Q: A glutamate sits between a valine and a leucine in a helix of our target, an N-acetyltransferase domain-containing protein. How does an antibody Fv fare against this surface?

The target sequence is MNKNINIIVGDWARCKADAAAIRHAVFVQEQCVPVELEMDANDEHCIHAVAYNEHGQPLGTGRLLPDGHIGRMAVQADYRSLGVGSMLLHALIDEARVRQYLEVVLSAQLHAQDFYARHGFVAEGPVYMDAGIEHITMRHALTV

The starting Fv is VH: QVQLVQSGAEVKKPGSSVKVSCKASGYTFTDYLMHWVRQAPGQGLEWIGYIYLVNGGTEYNQKFKDKATITADESTNTAYMELSSLRSEDTAVYYCARNMIVNPYWGQGTLVTVSS VL: DIQMTQSPSTLSASVGDRVTITCSASSSVKHVHWYQQKPGKAPKLLIYTTSKLQSGVPARFSGSGSGTEFTLTISSLQPDDFATYYCHQNSGSTYTFGQGTKVEVK

The two are predicted to dock like this:
Amino acid sequence: MNKNINIIVGDWARCKADAAAIRHAVFVQEQCVPVELEMDANDEHCIHAVAYNEHGQPLGTGRLLPDGHIGRMAVQADYRSLGVGSMLLHALIDEARVRQYLEVVLSAQLHAQDFYARHGFVAEGPVYMDAGIEHITMRHALTV
Amino acid sequence: QVQLVQSGAEVKKPGSSVKVSCKASGYTFTDYLMHWVRQAPGQGLEWIGYIYLVNGGTEYNQKFKDKATITADESTNTAYMELSSLRSEDTAVYYCARNMIVNPYWGQGTLVTVSS
Amino acid sequence: DIQMTQSPSTLSASVGDRVTITCSASSSVKHVHWYQQKPGKAPKLLIYTTSKLQSGVPARFSGSGSGTEFTLTISSLQPDDFATYYCHQNSGSTYTFGQGTKVEVK
Repeated sequence: MNKNINIIVGDWARCKADAAAIRHAVFVQEQCVPVELEMDANDEHCIHAVAYNEHGQPLGTGRLLPDGHIGRMAVQADYRSLGVGSMLLHALIDEARVRQYLEVVLSAQLHAQDFYARHGFVAEGPVYMDAGIEHITMRHALTV
Repeated sequence: QVQLVQSGAEVKKPGSSVKVSCKASGYTFTDYLMHWVRQAPGQGLEWIGYIYLVNGGTEYNQKFKDKATITADESTNTAYMELSSLRSEDTAVYYCARNMIVNPYWGQGTLVTVSS
Repeated sequence: DIQMTQSPSTLSASVGDRVTITCSASSSVKHVHWYQQKPGKAPKLLIYTTSKLQSGVPARFSGSGSGTEFTLTISSLQPDDFATYYCHQNSGSTYTFGQGTKVEVK
């Protein structure tokens, strides 16, 4: 892991500039998700996490919805496999625990299923398409 | 509910500039795209560009990169498109649109006429 | 820039006809979207992400395709369907319209 990575947890007003930039690079430009399908109205109601390097450059992001859904997980291509995704996920799970959520749930891109499984998520239901990419629902029960 | 109200028709001379406004209401202005699209008389639709109001970023059709400037004022919920160095070929109806594929809403259009 | 070419440019049809409009991209695109426009009106979205109907759009409209070739089909043309149809694409952050297809009364 890169020990010089900081995670900021905050609301949409605090995080949106950097989170939106990361999502644009990863989902829109790299994965060719139409920019309008990447956007939704949930962001203003979410808790967001953004990872930064020691120079203040944003590396990755994720969000937690009020109902326990984790989504919009993205890490810049050059910083993958350095533990950034795990740090973001842990930060969002920790926030869910503080808020006394009974579980968290996410829609995993199929290629990321093993990553979430290592973090206590279990796949359920069928594979489905979202924005042209295959997904599967994964759930993690939380205990104190 | 959602409304996009554009500024009125303009008559301009070649070589001048024009700034068209699009005032938004009924939704959270800074959470969406605002597109600009033009349609010359008897012609098809032509995408000019958008402003991504979440972070103020812009994208342009390459044809319009040196022609159009898209901006917004969050305090008035108003998007703008300025065209410079106007030519007769710029005569068109100019539309603003909140999104184009996810619950789009279109303004009424602004006719810009460029003639001597 | 990706060019979008529609075929045909004009189509004469009668109520009840099956109408097919083709949109060809100059290079591969992920999705194509379809708009309907009537004279003096702003465009109205019909189909997004190639095959999904916009809310309130009749089921006689359908879309399909992949790569460089996409189609809009009206299974049984109705009087309200005489209009001009535009395809458009976005390759992430840029948007391009086809030149339009006018569907007019035979």

A: All structures and binding effects here are computed rather than measured, and may be mistaken. Numbering runs sequentially along each chain. The starting design, our current lead, has no reliable placement on the target, so its contacts are unknown.

Q: What does heavy-chain L33->Y + light-chain H31->T do, in CDR-H1 and CDR-L1?

A: Predicted binding is weaker. The placement remains uncertain, leaving no contacts to explain why.

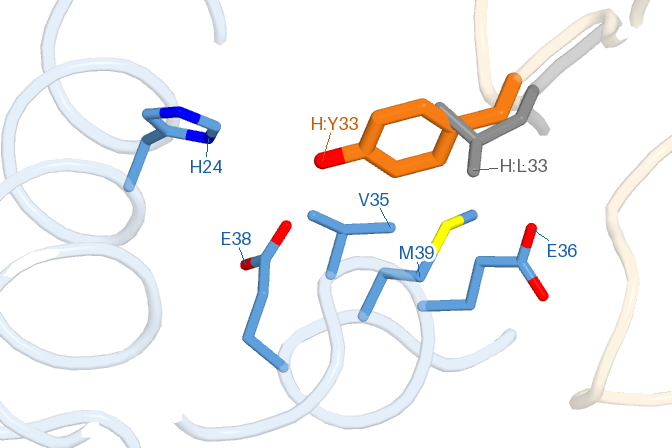
Heavy-chain L33->Y near target V35, E36 and M39, with the old side chain gray, the new one orange and target residues blue. In every panel, a dashed line is a polar contact in that particular model; some don't hold up in repeat predictions, and the text doesn't count them.

Q: And heavy-chain L33->F + V54->I, the latter in CDR-H2?

A: This is a predicted loss. Both side chains grow, but the model settles on no binding geometry.

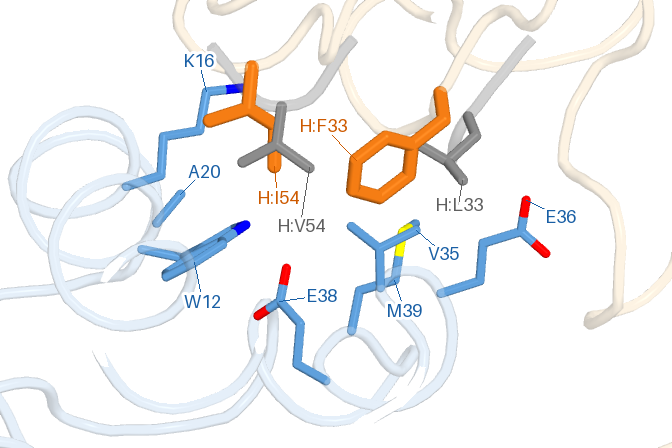
Heavy-chain L33->F + V54->I near target K16, A20, V35 and E36.

Q: What about heavy-chain L33->K + Y50->W, adding a charge and enlarging a CDR-H2 ring?

A: The pair is predicted to be deleterious, and the complex stays undefined.

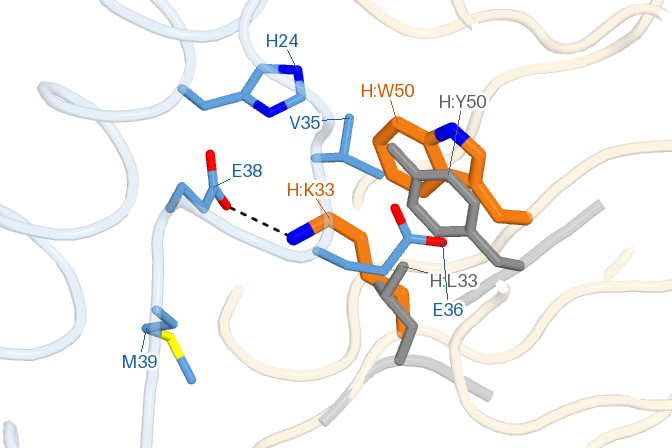
Heavy-chain L33->K + Y50->W near target H24, V35 and E36.

Q: How does heavy-chain T30->K + light-chain Y95->I fare, in CDR-H1 and CDR-L3?

A: It is predicted to be roughly neutral. Docking is still uncertain, and neither mutation is kept.

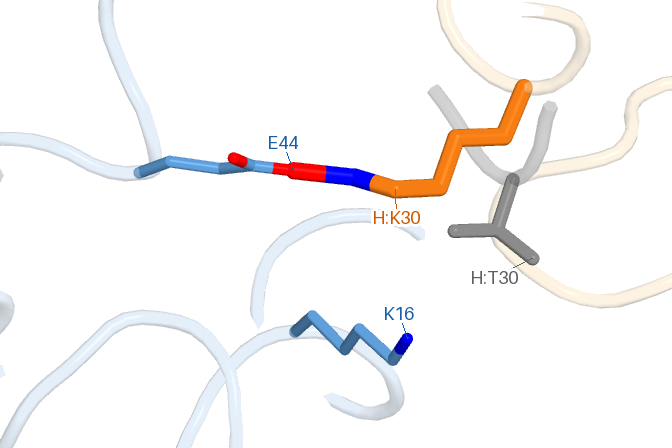
Heavy-chain T30->K near target K16 and E44.

Q: And heavy-chain T30->S + N99->I, which removes an amide from CDR-H3?

A: Predicted binding weakens, with no dependable structure to suggest a cause.

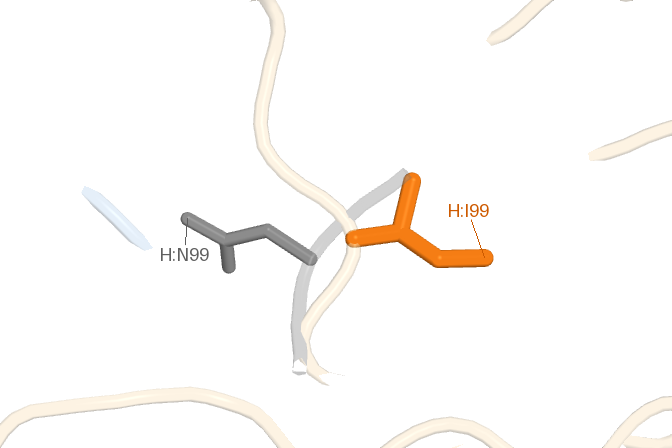
Heavy-chain N99->I, with the old binder overlaid on the new pose and no target residue near enough to draw.

Q: What comes of heavy-chain N55->V + M100->K, in CDR-H2 and CDR-H3?

A: A predicted loss, again without a trustworthy placement.

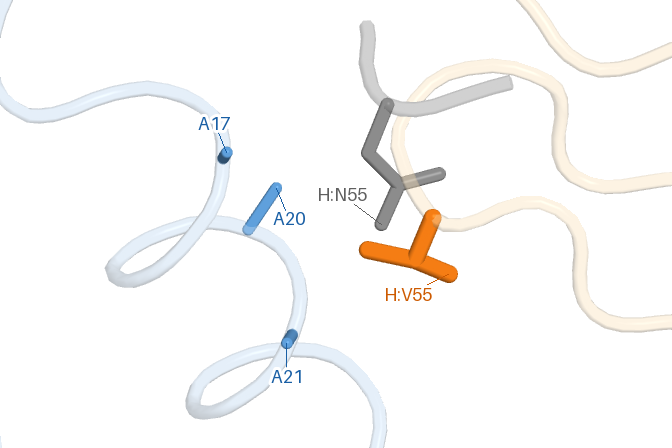
Heavy-chain N55->V near target A17, A20 and A21.

Q: And heavy-chain N55->A + I101->V, trimming a side chain in each of those loops?

A: This brings a large predicted gain and a well-defined complex, so it becomes the current lead. A55 rests against target A20 and H24. V101 lies against target E36 and hydrogen-bonds to it through the backbone. Smaller side chains may let both loops approach closely, though their separate shares are unknown.

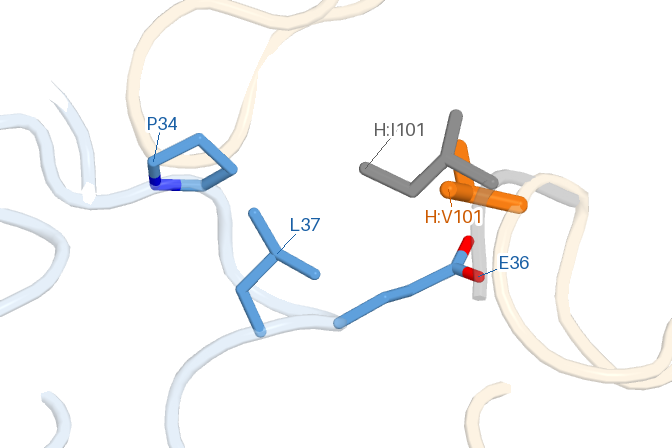
Heavy-chain I101->V near target P34, E36 and L37.

Q: What about heavy-chain L33->E + V54->P? In the lead, L33 touches target V35 and E36, and V54 touches K16 and A20.

A: The variant is predicted to destabilize the complex. E33 touches only V35, P54 shifts to target M39, and heavy-chain V101 loses its hydrogen bond to E36. The new carboxylate may repel E36, while proline may reshape CDR-H2.

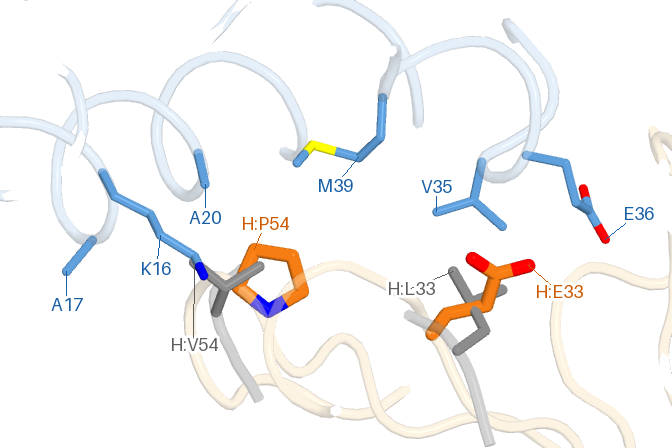
Heavy-chain L33->E + V54->P near target K16, A20, V35, E36 and M39.

Q: And heavy-chain Y50->F + V102->P? Y50 meets target V35, while V102 contacts E36 and bonds to it through the backbone.

A: Predicted binding is far weaker, and the placement becomes unreliable. Proline has no backbone NH to offer E36, a likely cause, though losing the tyrosine hydroxyl could also matter.

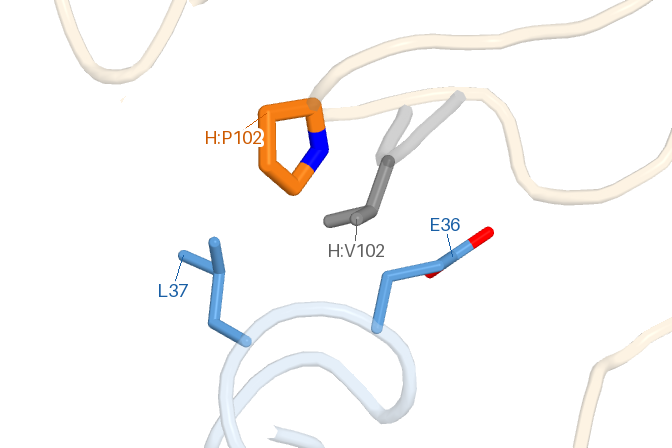
Heavy-chain V102->P near target E36 and L37.

Q: In CDR-L3, light-chain S91 grazes target C32, and S93 grazes V28 and V35. What does S91->G + S93->A do?

A: The predicted loss is large. G91 still brushes C32 and A93 brushes V28, but light-chain K30 loses its hydrogen bond to the target A131 backbone, and CDR-H2 contacts rearrange. The serines may support the loop's shape, since their direct contacts hardly explain such a drop.

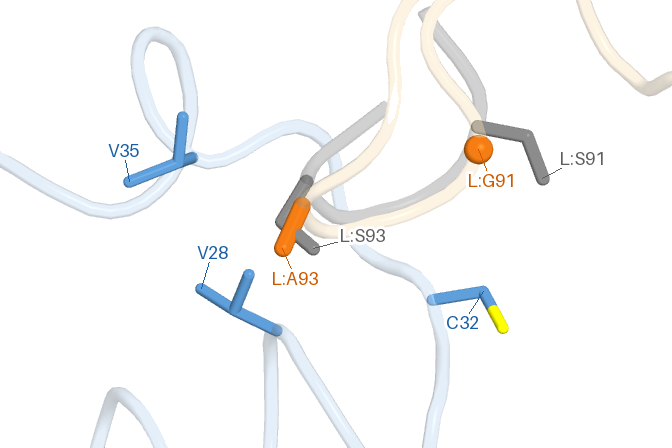
Light-chain S91->G + S93->A near target V28, C32 and V35.

Q: What about heavy-chain V54->F + N99->R? V54 sits against target K16 and A20, and N99 against E36.

A: Together they are predicted to be strongly deleterious, leaving no clear binding mode. Either larger side chain could crowd the interface.

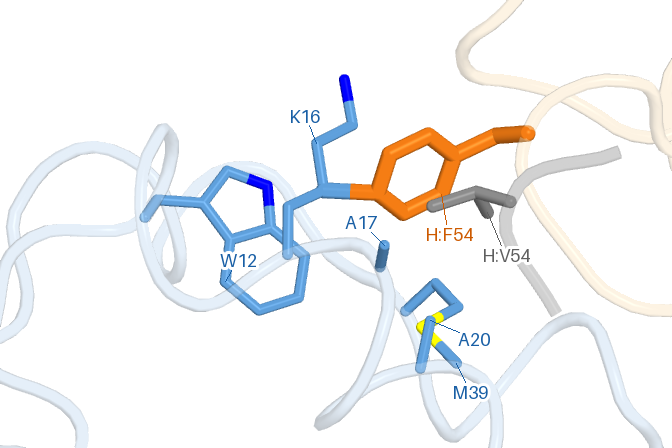
Heavy-chain V54->F near target K16, A17 and A20.

Q: And heavy-chain V54->F + light-chain K30->D, where K30 bonds to the backbone of target A131?

A: Predicted binding is much weaker, and docking turns uncertain. Aspartate cannot donate lysine's hydrogen bond. F54 is common to this variant and the previous one, hinting that a ring fits poorly there.

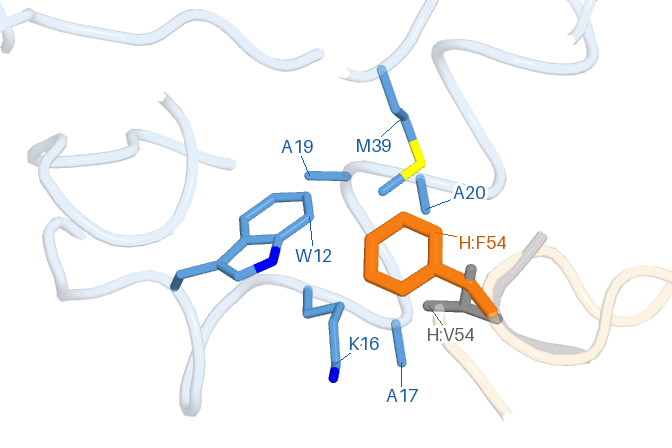
Heavy-chain V54->F near target K16, A17 and A20, with the variant overlaid on the earlier design's pose.

Q: How about heavy-chain L33->F + light-chain G92->E? L33 contacts target V35 and E36, and G92 forms backbone-to-backbone hydrogen bonds with C32 and V35.

A: This is predicted to destabilize the complex greatly, and no reliable arrangement emerges. Such close backbone pairing may require glycine's small size and flexibility, and F33 may add crowding.

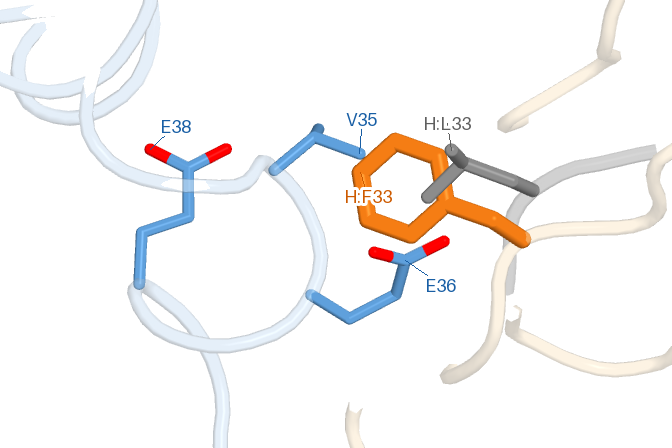
Heavy-chain L33->F near target V35, E36 and E38.

Q: And heavy-chain M100->L + light-chain H31->Y? M100 bonds to target E36 through its backbone, while H31 has no lasting target contact.

A: The pair is predicted to stabilize the complex and becomes the current lead. L100 keeps the backbone bond, and Y31 lies against target P34 and L37. The larger ring plausibly covers this nonpolar patch, though leucine may contribute too.

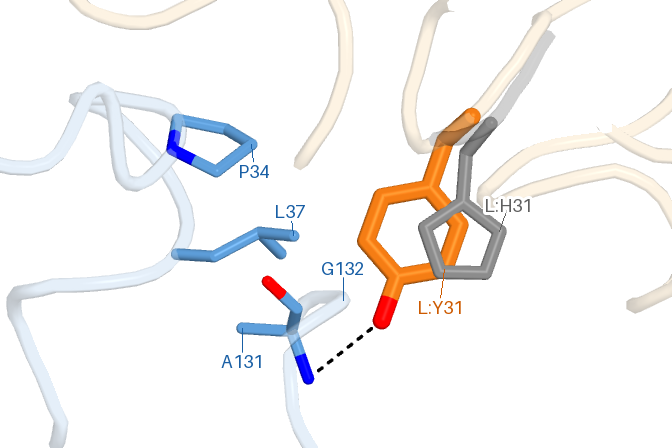
Light-chain H31->Y near target P34, L37 and A131.

Q: What does heavy-chain Y52->V + light-chain N90->R do? Y52 rests on target V35 and M39, and N90 on P34.

A: There is a large predicted loss, with no dependable placement. Valine probably cannot cover what the ring did, and arginine brings bulk and charge to a nonpolar spot.

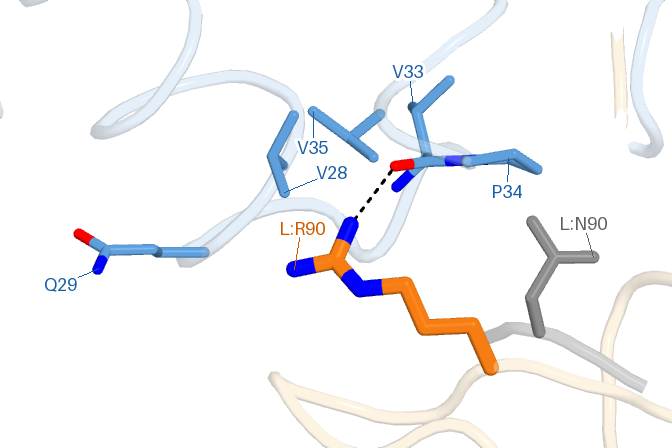
Light-chain N90->R near target V33, P34 and V35.

Q: And heavy-chain V54->I + G57->I? V54 now touches target K16, while G57 makes no persistent contact.

A: Predicted binding is stronger, making this the current lead. I54 stays on K16, and I57 reaches target H24. Heavy-chain Y50 and E59 also engage H24, and L33 gains target M39. In exchange, heavy-chain D31 loses its salt bridge to K16, Y52 leaves V35, and A55 leaves H24. Fuller enclosure of the histidine likely outweighs those losses.

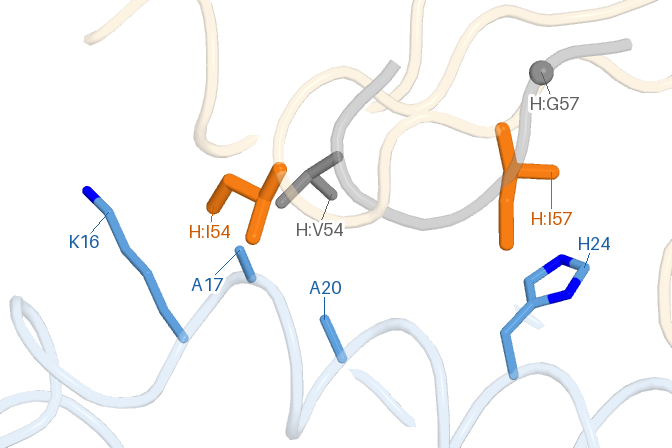
Heavy-chain V54->I + G57->I near target K16, A20 and H24.

Q: What about heavy-chain N99->R + V101->Y? Both old residues touch target E36, and V101 also bonds to it through the backbone.

A: It is predicted to be deleterious. Yet the E36 contacts persist, and Y101 adds packing against target L37 and a hydrogen bond to its backbone. The contacts do not explain the loss, although R99 gains no salt bridge to offset the possible cost of burying its charge.

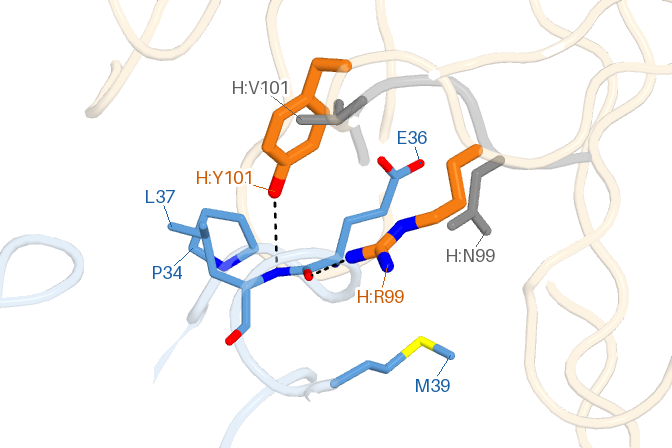
Heavy-chain N99->R + V101->Y near target P34, E36 and L37.

Q: Which design comes out best overall?

A: The one carrying heavy-chain V54->I + N55->A + G57->I + M100->L + I101->V and light-chain H31->Y. Its interface is confidently modelled, and predicted binding is far stronger than at the start.

Its sequence is VH: QVQLVQSGAEVKKPGSSVKVSCKASGYTFTDYLMHWVRQAPGQGLEWIGYIYLIAGITEYNQKFKDKATITADESTNTAYMELSSLRSEDTAVYYCARNLVVNPYWGQGTLVTVSS VL: DIQMTQSPSTLSASVGDRVTITCSASSSVKYVHWYQQKPGKAPKLLIYTTSKLQSGVPARFSGSGSGTEFTLTISSLQPDDFATYYCHQNSGSTYTFGQGTKVEVK

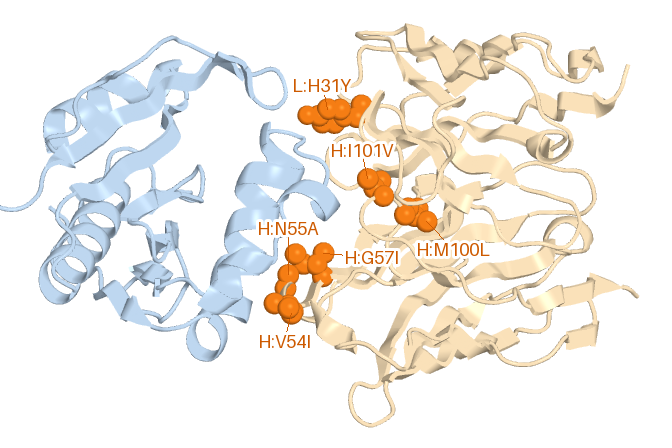
The final complex, with the target pale blue, the binder pale orange and side chains that differ from the start as orange spheres.

Q: What does this target want from a binder?

A: The predictions favor surrounding target E36 with hydrogen-bond donors: the backbone of heavy-chain L100, V101 and V102, together with heavy-chain H35 and light-chain Y95.

The neighboring nonpolar surface suits hydrophobic partners. Light-chain Y31 covers target P34 and L37, while heavy-chain L33, Y50 and Y52 share V35 and M39. Light-chain G92 pairs with the target backbone at C32 and V35.

Along the helix bearing K16, A20 and H24, the predictions favor aliphatic side chains at heavy-chain 54 and 57, with a small alanine at 55. Heavy-chain Y50 hydrogen-bonds to H24, and heavy-chain E59 and light-chain S93 to target Q29.

They argue against proline in the CDR-H3 stretch that binds E36, a ring at heavy-chain 54, and charge or extra bulk at heavy-chain 33 and 99 or light-chain 90 and 92. They also favor keeping light-chain S91 and S93. Every mutation comes paired with another, so these individual preferences remain inferences.